Client: The target is a TetR/AcrR family transcriptional regulator from Bacteroides fragilis, and its helical surface mixes greasy side chains with charged ones. How does a minibinder cover the first kind without cutting the second off from water, unpaired?

Target sequence: MDMEQVCDMAVALFRHQGIRATRMEDVRMSLDISKDVFYGAFPDKEALLWECIQSEIKREEEVIERLRLRMGSPLKFIIKLYSHSMRYFGSFHVSFFRDLRRYPRCHAELNRPYCNIEDEI

Starting binder: SVEERLRERIEELLRRLRETDDPEEAARIGARLQLLAFRLRYESGGGGSEEEEEIIREANEAAAEAFRRFL

Structure prediction before any mutation:
Amino acid sequence: MDMEQVCDMAVALFRHQGIRATRMEDVRMSLDISKDVFYGAFPDKEALLWECIQSEIKREEEVIERLRLRMGSPLKFIIKLYSHSMRYFGSFHVSFFRDLRRYPRCHAELNRPYCNIEDEI
Amino acid sequence: SVEERLRERIEELLRRLRETDDPEEAARIGARLQLLAFRLRYESGGGGSEEEEEIIREANEAAAEAFRRFL
């Protein structure tokens, strides 16, 4: 089972319709993964959501670092990072953030890459 | 609460922004305002009060103006 592919499919659905409206079966069937393999890795929706968040954070940390290196100054970096962050989070259906609060661990974790940046100003 | 502390920090930075004549200092304050406004919206889950939405709007507008003065 390709974990990156699973997370990409699940995130696409979360982005389009939020977490509540996305069924685990929709992700599993879209990728033709057996029930035993899929639910063995993801016992519930929180487990799937957590893995998706880890995948997204890894990508966001890479984008943030590339911006930091490209901008050359902390102030220009922060201005550009804000524009990126607005586009990234603005791409999610509004219900995504309301749904995410039902999963406090996941809610805190997705914000983690941005917490450290505030301290740099 | 986290939201209350974020609002207080935003209000403090808005005051400081009005007091500075230095475009670079204004841009630094503006950058912090935008990050705090983002965090406030994130913590409220998009369902914040009218007061929270107003302070977010004020922070973003002030930041945009500060950046125009700097750039």

Consultant: We can compare variants, each built on the best design so far. All the structures and effects on binding here are computer predictions, not laboratory measurements. Changes are always in the binder, which has 71 residues, so any higher number belongs to the target.

Client: What does p.Leu35Ile do, in the binder's second helix? The starting design has no reliable placement, so Leu35 has no known partners.

Consultant: It is computed to be favorable, and is kept. Ile35 settles against the target's Ile78, Tyr82 and Glu118. Isoleucine branches closer to the backbone than leucine, and that shape may fit this patch better.

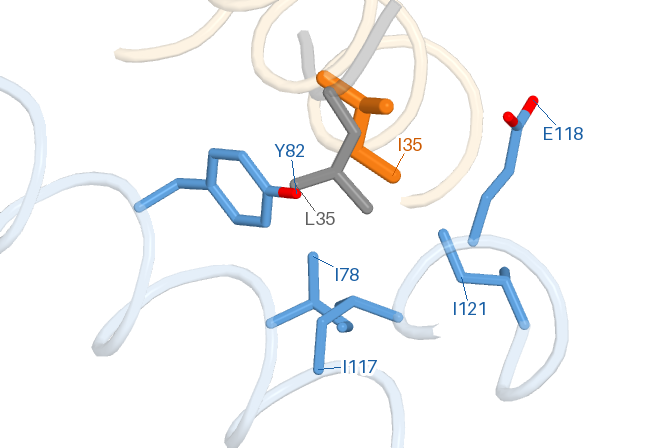
The site of p.Leu35Ile, with the old side chain gray, the new one orange and target residues, including Ile78, Tyr82 and Glu118, blue. The close-ups each come from a single predicted structure, whose polar contacts are dashed; the text follows the consensus of the predictions, so the two can differ.

Client: Ala27, in the same helix, just grazes the target's Leu75. What about p.Ala27Ser?

Consultant: Predicted binding is much weaker, and the binder no longer finds a dependable position. A hydroxyl may be unwelcome beside leucine, and serine also favors helices less than alanine does. Ala27 stays.

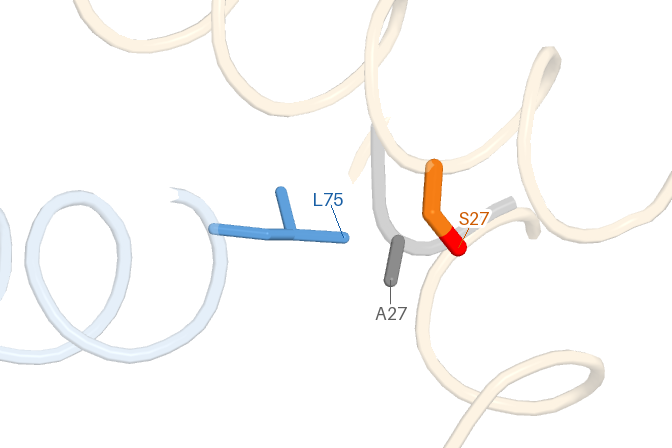
The change p.Ala27Ser beside the target's Leu75.

Client: Arg9, in the first helix, forms a salt bridge with the target's Glu118. How does p.Arg9Lys fare?

Consultant: Predicted binding is essentially unchanged, so Arg9 remains. Lys9 makes no lasting contact with the target, which suggests that this bridge contributes little.

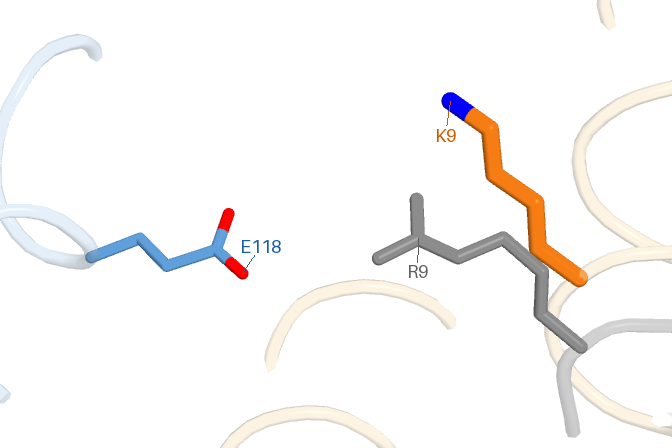
The change p.Arg9Lys with the target's Glu118.

Client: Back at Ile35, which rests on the target's Ile78, Tyr82 and Glu118, what happens with p.Ile35Lys?

Consultant: It is predicted to destabilize the complex. Lys35 still touches Tyr82 and forms a salt bridge with Glu118, but loses Ile78. The binder's Arg9 gives up its own bridge, and its Phe38 leaves Tyr82 and Tyr114. The new charge pair apparently cannot repay the lost nonpolar packing.

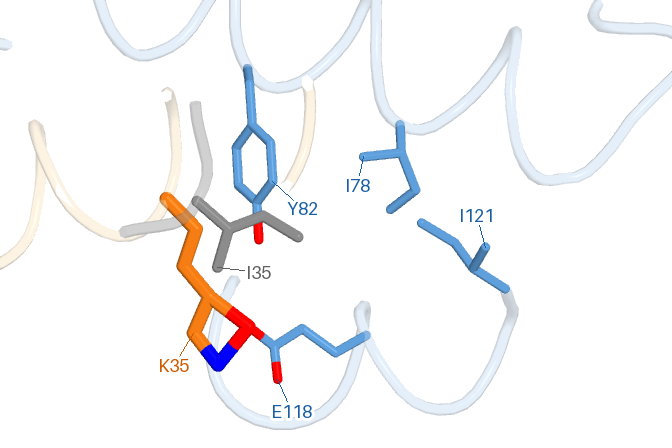
The change p.Ile35Lys among the target's Ile78, Tyr82, Glu118 and Ile121.

Client: And p.Ile35Gln, replacing that same isoleucine with a neutral, polar residue?

Consultant: Predicted binding is reduced. Gln35 keeps Tyr82 and Glu118 but misses Ile78, and the binder's Phe38 again parts from Tyr82 and Tyr114. Charge alone therefore seems not to be the trouble. Ile35 stays, probably because it both reaches Ile78 and helps seat Phe38.

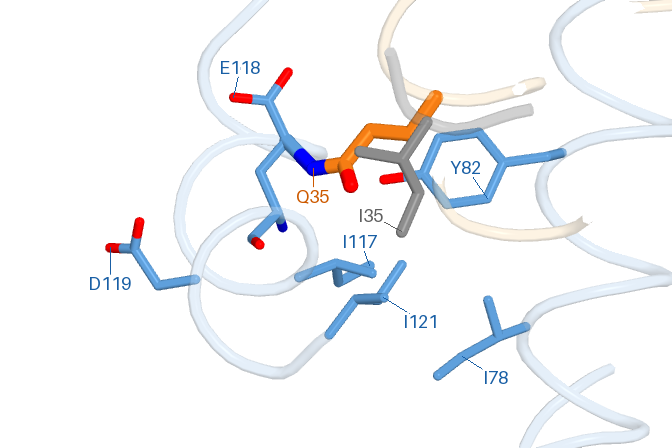
The change p.Ile35Gln near the target's Ile78, Tyr82 and Glu118.

Client: Take p.Gln34His with p.Tyr42Leu, both in the second helix. Gln34 lies against the target's Tyr82. Tyr42 contacts Phe97, His107 and Asn111, and hydrogen-bonds to the backbone of the latter two.

Consultant: The pair is predicted to be harmful, leaving the binder's placement uncertain, and is dropped. Leucine has neither tyrosine's reach nor its hydroxyl, a plausible cost, but His34 may share the blame.

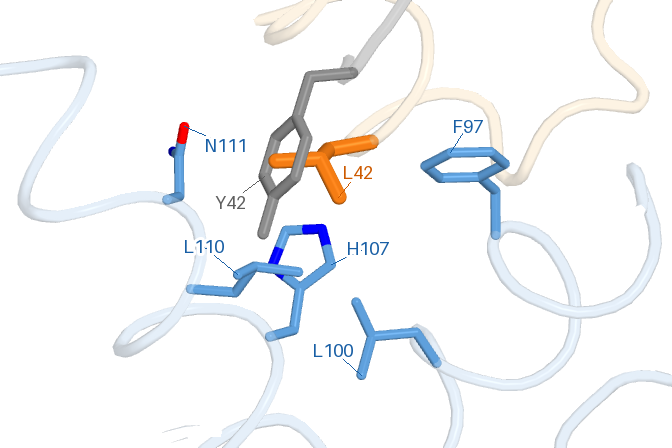
The change p.Tyr42Leu near the target's Phe97, His107 and Asn111.

Client: What about p.Tyr42Gln with p.Gly45Glu? Tyr42 has the contacts just described, and Gly45, in the following loop, makes a backbone-to-backbone hydrogen bond with the target's Arg98.

Consultant: This variant is computed to be strongly unfavorable, with no trustworthy binding arrangement, so both original residues stay. Glutamine lacks the aromatic face, and glutamate may resist a loop shape that glycine allows. Their effects cannot be separated here.

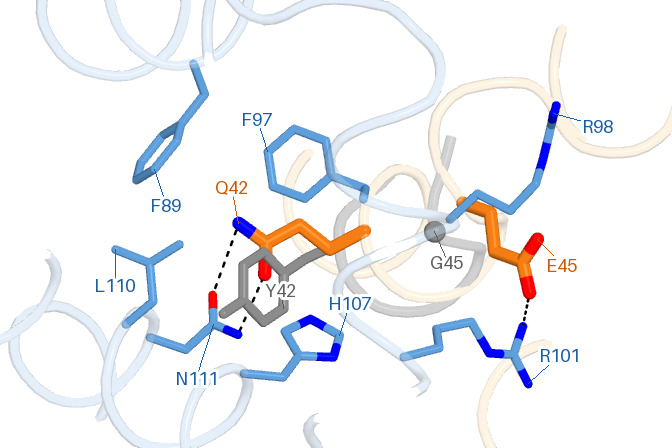
The changes p.Tyr42Gln and p.Gly45Glu near the target's Phe97, Arg98, His107 and Asn111.

Client: Consider p.Gln34Trp with p.Glu43Asp. Gln34 touches the target's Tyr82, while Glu43, late in the second helix, only brushes Arg101.

Consultant: Predicted binding is weaker, and neither is adopted. Trp34 contacts Tyr82, Ser85 and Tyr114 and hydrogen-bonds to Ser85, while Asp43 skims His107. But the whole binder shifts. Its Ala27 now presses on Leu75, and its Asn60 touches and hydrogen-bonds to Tyr82. Meanwhile Ile35 loses Tyr82, Arg28 loses Leu75, and the Arg9 bridge breaks. The new contacts seem to come at the expense of a better fit.

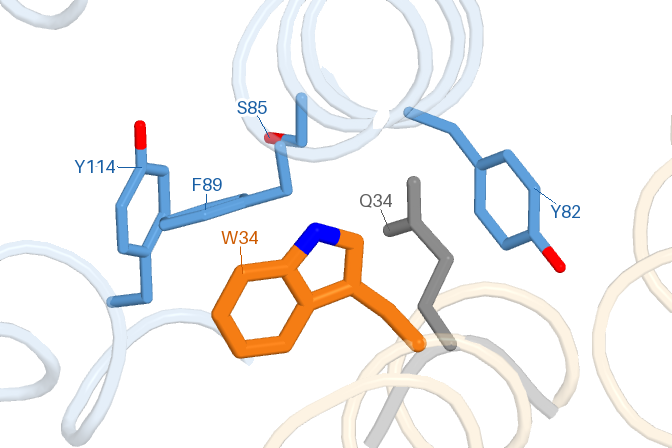
The change p.Gln34Trp with the target's Tyr82, Ser85, Phe89 and Tyr114, the old binder overlaid on the new pose.

Client: In the third helix, Phe67 leans on the target's Ile79. How does p.Phe67Leu compare?

Consultant: It is predicted to be harmful, so Phe67 stays. Leu67 still meets Ile79, and the binder's Leu71 joins it, but Arg28 comes off Leu75. The larger ring may hold this end of the interface in a better arrangement.

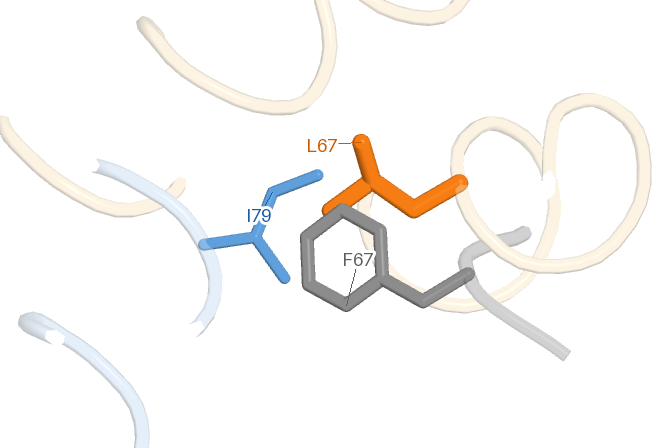
The change p.Phe67Leu against the target's Ile79.

Client: What of p.Arg39Ser with p.Glu43Phe? In the second helix, Arg39 makes only glancing contact with the target's Glu118, as Glu43 does with Arg101.

Consultant: Together they are predicted to stabilize the complex, and both go forward. Ser39 has no steady partner, while Phe43 nestles among Phe89, His107, Leu110 and Asn111. The binder's Phe38 gains Ser85 and Met86. Tyr42 also gains Met86, though it gives up its packing with His107 and Asn111 and its bond to the His107 backbone. Covering nonpolar surface with the new ring is a likely reason, but neither change is examined alone.

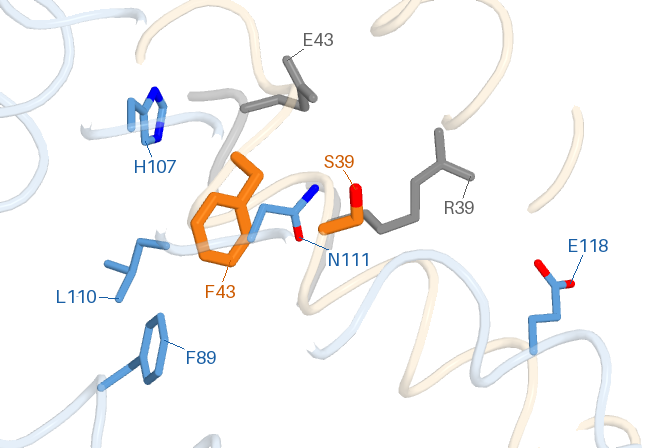
The changes p.Glu43Phe and p.Arg39Ser with the target's Phe89, His107, Leu110, Asn111 and Glu118.

Client: How about p.Arg9Ala with p.Phe38Val? Arg9 bridges to the target's Glu118, and Phe38, in the second helix, sits among Tyr82, Ser85, Met86, Phe89 and Tyr114.

Consultant: Predicted binding is sharply reduced, with no convincing placement, and the pair is discarded. Since the Arg9 bridge looked dispensable earlier, suspicion falls on valine being too small for this site, though the variant doesn't prove it.

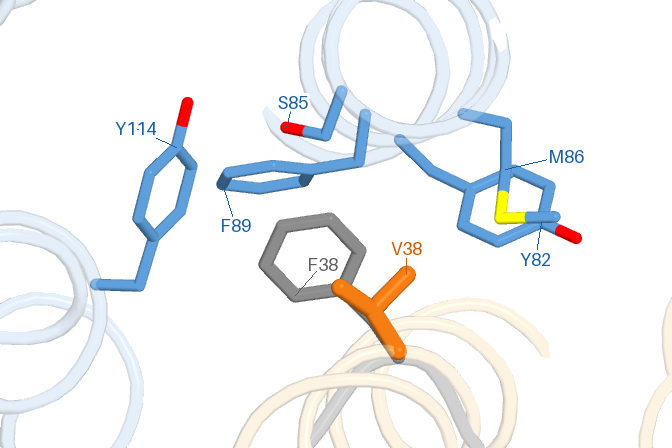
The change p.Phe38Val among the target's Tyr82, Ser85, Met86, Phe89 and Tyr114.

Client: Phe70, in the third helix, touches the target's Leu75. What does p.Phe70Tyr do?

Consultant: Predicted binding is improved, making this the best design so far. Tyr70 touches the same leucine, so the contacts don't explain the gain. A hydroxyl might simply suit a partly exposed ring.

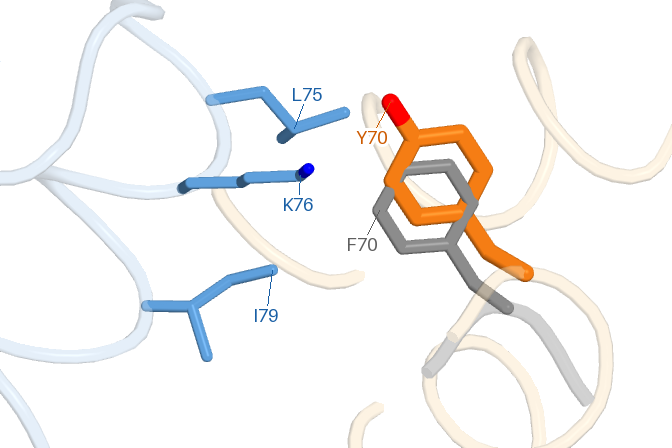
The change p.Phe70Tyr near the target's Leu75, Lys76 and Ile79.

Client: And p.Phe38Ser alone, where the ring meets the target's Tyr82, Ser85, Met86, Phe89 and Tyr114?

Consultant: It is predicted to destabilize the complex severely, and no reliable pose survives. This isolates position 38 and agrees with the valine result: a small side chain probably leaves that largely nonpolar patch uncovered. Phe38 is retained.

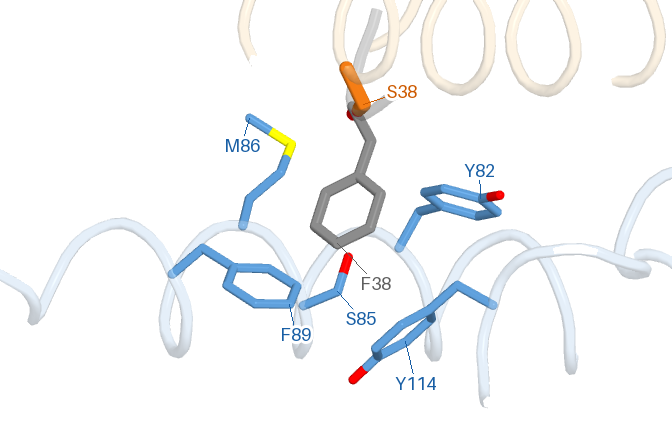
The change p.Phe38Ser among the target's Tyr82, Ser85, Met86, Phe89 and Tyr114.

Client: Arg28, early in the second helix, lies along the target's Leu75. What happens with p.Arg28Met?

Consultant: Predicted binding is far weaker, and the binder's position becomes uncertain. Methionine should suit a leucine neighbor, so that contact doesn't account for it. Arginine stays; its charged tip may help orient the binder or support its fold.

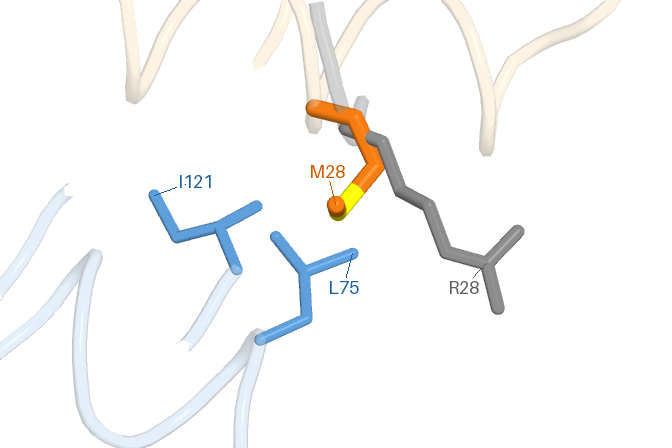
The change p.Arg28Met near the target's Leu75 and Ile121.

Client: Next door, Ala27 has its light touch on the target's Leu75. What about p.Ala27Glu?

Consultant: It is computed to be highly unfavorable, without a credible docked arrangement, so Ala27 stays. Glutamate is comfortable in helices, so helix preference cannot explain both this and serine. More likely, extra bulk or polarity is poorly tolerated here.

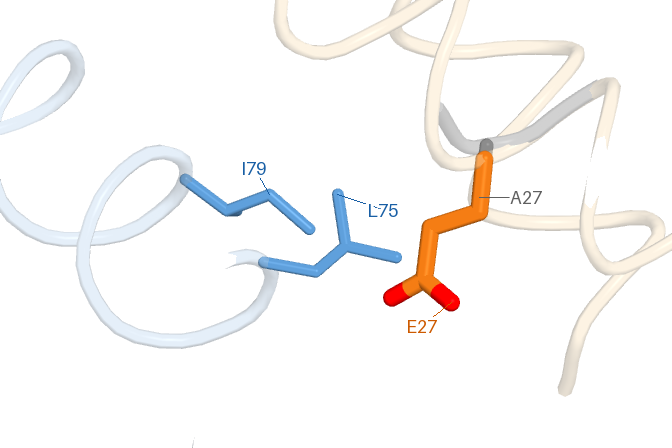
The change p.Ala27Glu near the target's Leu75 and Ile79, with the variant overlaid on the earlier design's pose.

Client: What do p.Arg16Glu, in the first helix, and p.Ser39Arg, in the second, do together? Neither old residue keeps a contact with the target.

Consultant: The pair is predicted to be helpful, and is kept. Glu16 has no steady partner either, but the restored Arg39 forms a salt bridge with Glu118, as the binder's Arg9 and Arg32 lose theirs. Arg32 also leaves Ile121, and Tyr70 gains Ile79. Arg39 may be the better-placed partner for Glu118, though Glu16 could contribute through overall charge or helix stability.

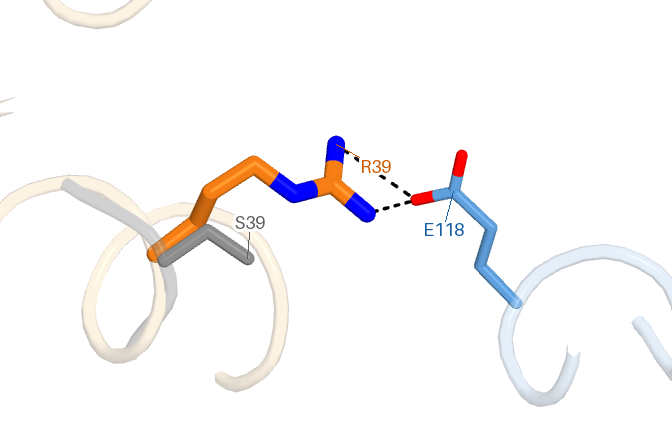
The change p.Ser39Arg with the target's Glu118.

Client: Which design comes out best overall?

Consultant: That last variant. It differs from the start by p.Arg16Glu, p.Leu35Ile, p.Glu43Phe and p.Phe70Tyr, with position 39 back to arginine. Its predicted binding is far stronger, and its interface is modelled with confidence.

Final binder: SVEERLRERIEELLRELRETDDPEEAARIGARLQILAFRLRYFSGGGGSEEEEEIIREANEAAAEAFRRYL

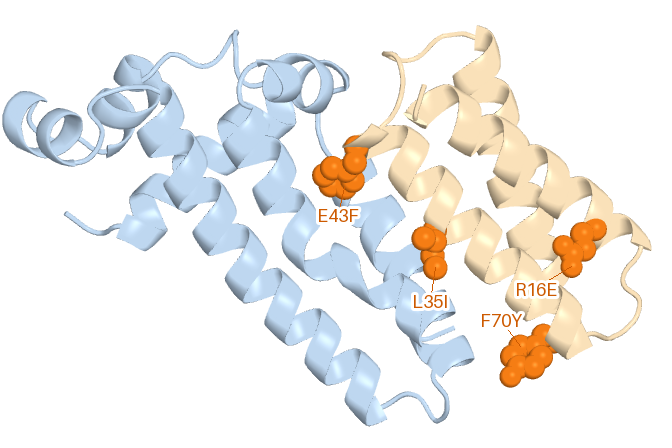
The final complex, with the target pale blue, the binder pale orange and the side chains that differ from the start as orange spheres.

Client: So what does this target want from a binder?

Consultant: The predictions favor a second helix that lays nonpolar side chains along the site: Ile35 against the target's Ile78 and Tyr82, and the Phe38 ring among Tyr82, Met86, Phe89 and Tyr114. Further along, Tyr42 covers Met86, Phe89 and Phe97 and hydrogen-bonds to the Gly90 backbone, while Phe43 reaches Phe89, His107 and Leu110. Gln34 flanks Tyr82, and Arg39 pairs with Glu118. The evidence for these last four binder positions comes only from paired changes.

At the other end, the predictions favor small Ala27 and long, charged Arg28 by the target's Leu75, with aromatic Phe67 and Tyr70 over Ile79. They argue against polar residues at binder positions 27 and 35, smaller ones at 38 and 67, methionine at 28, and any new salt bridge or hydrogen bond that costs the central nonpolar fit.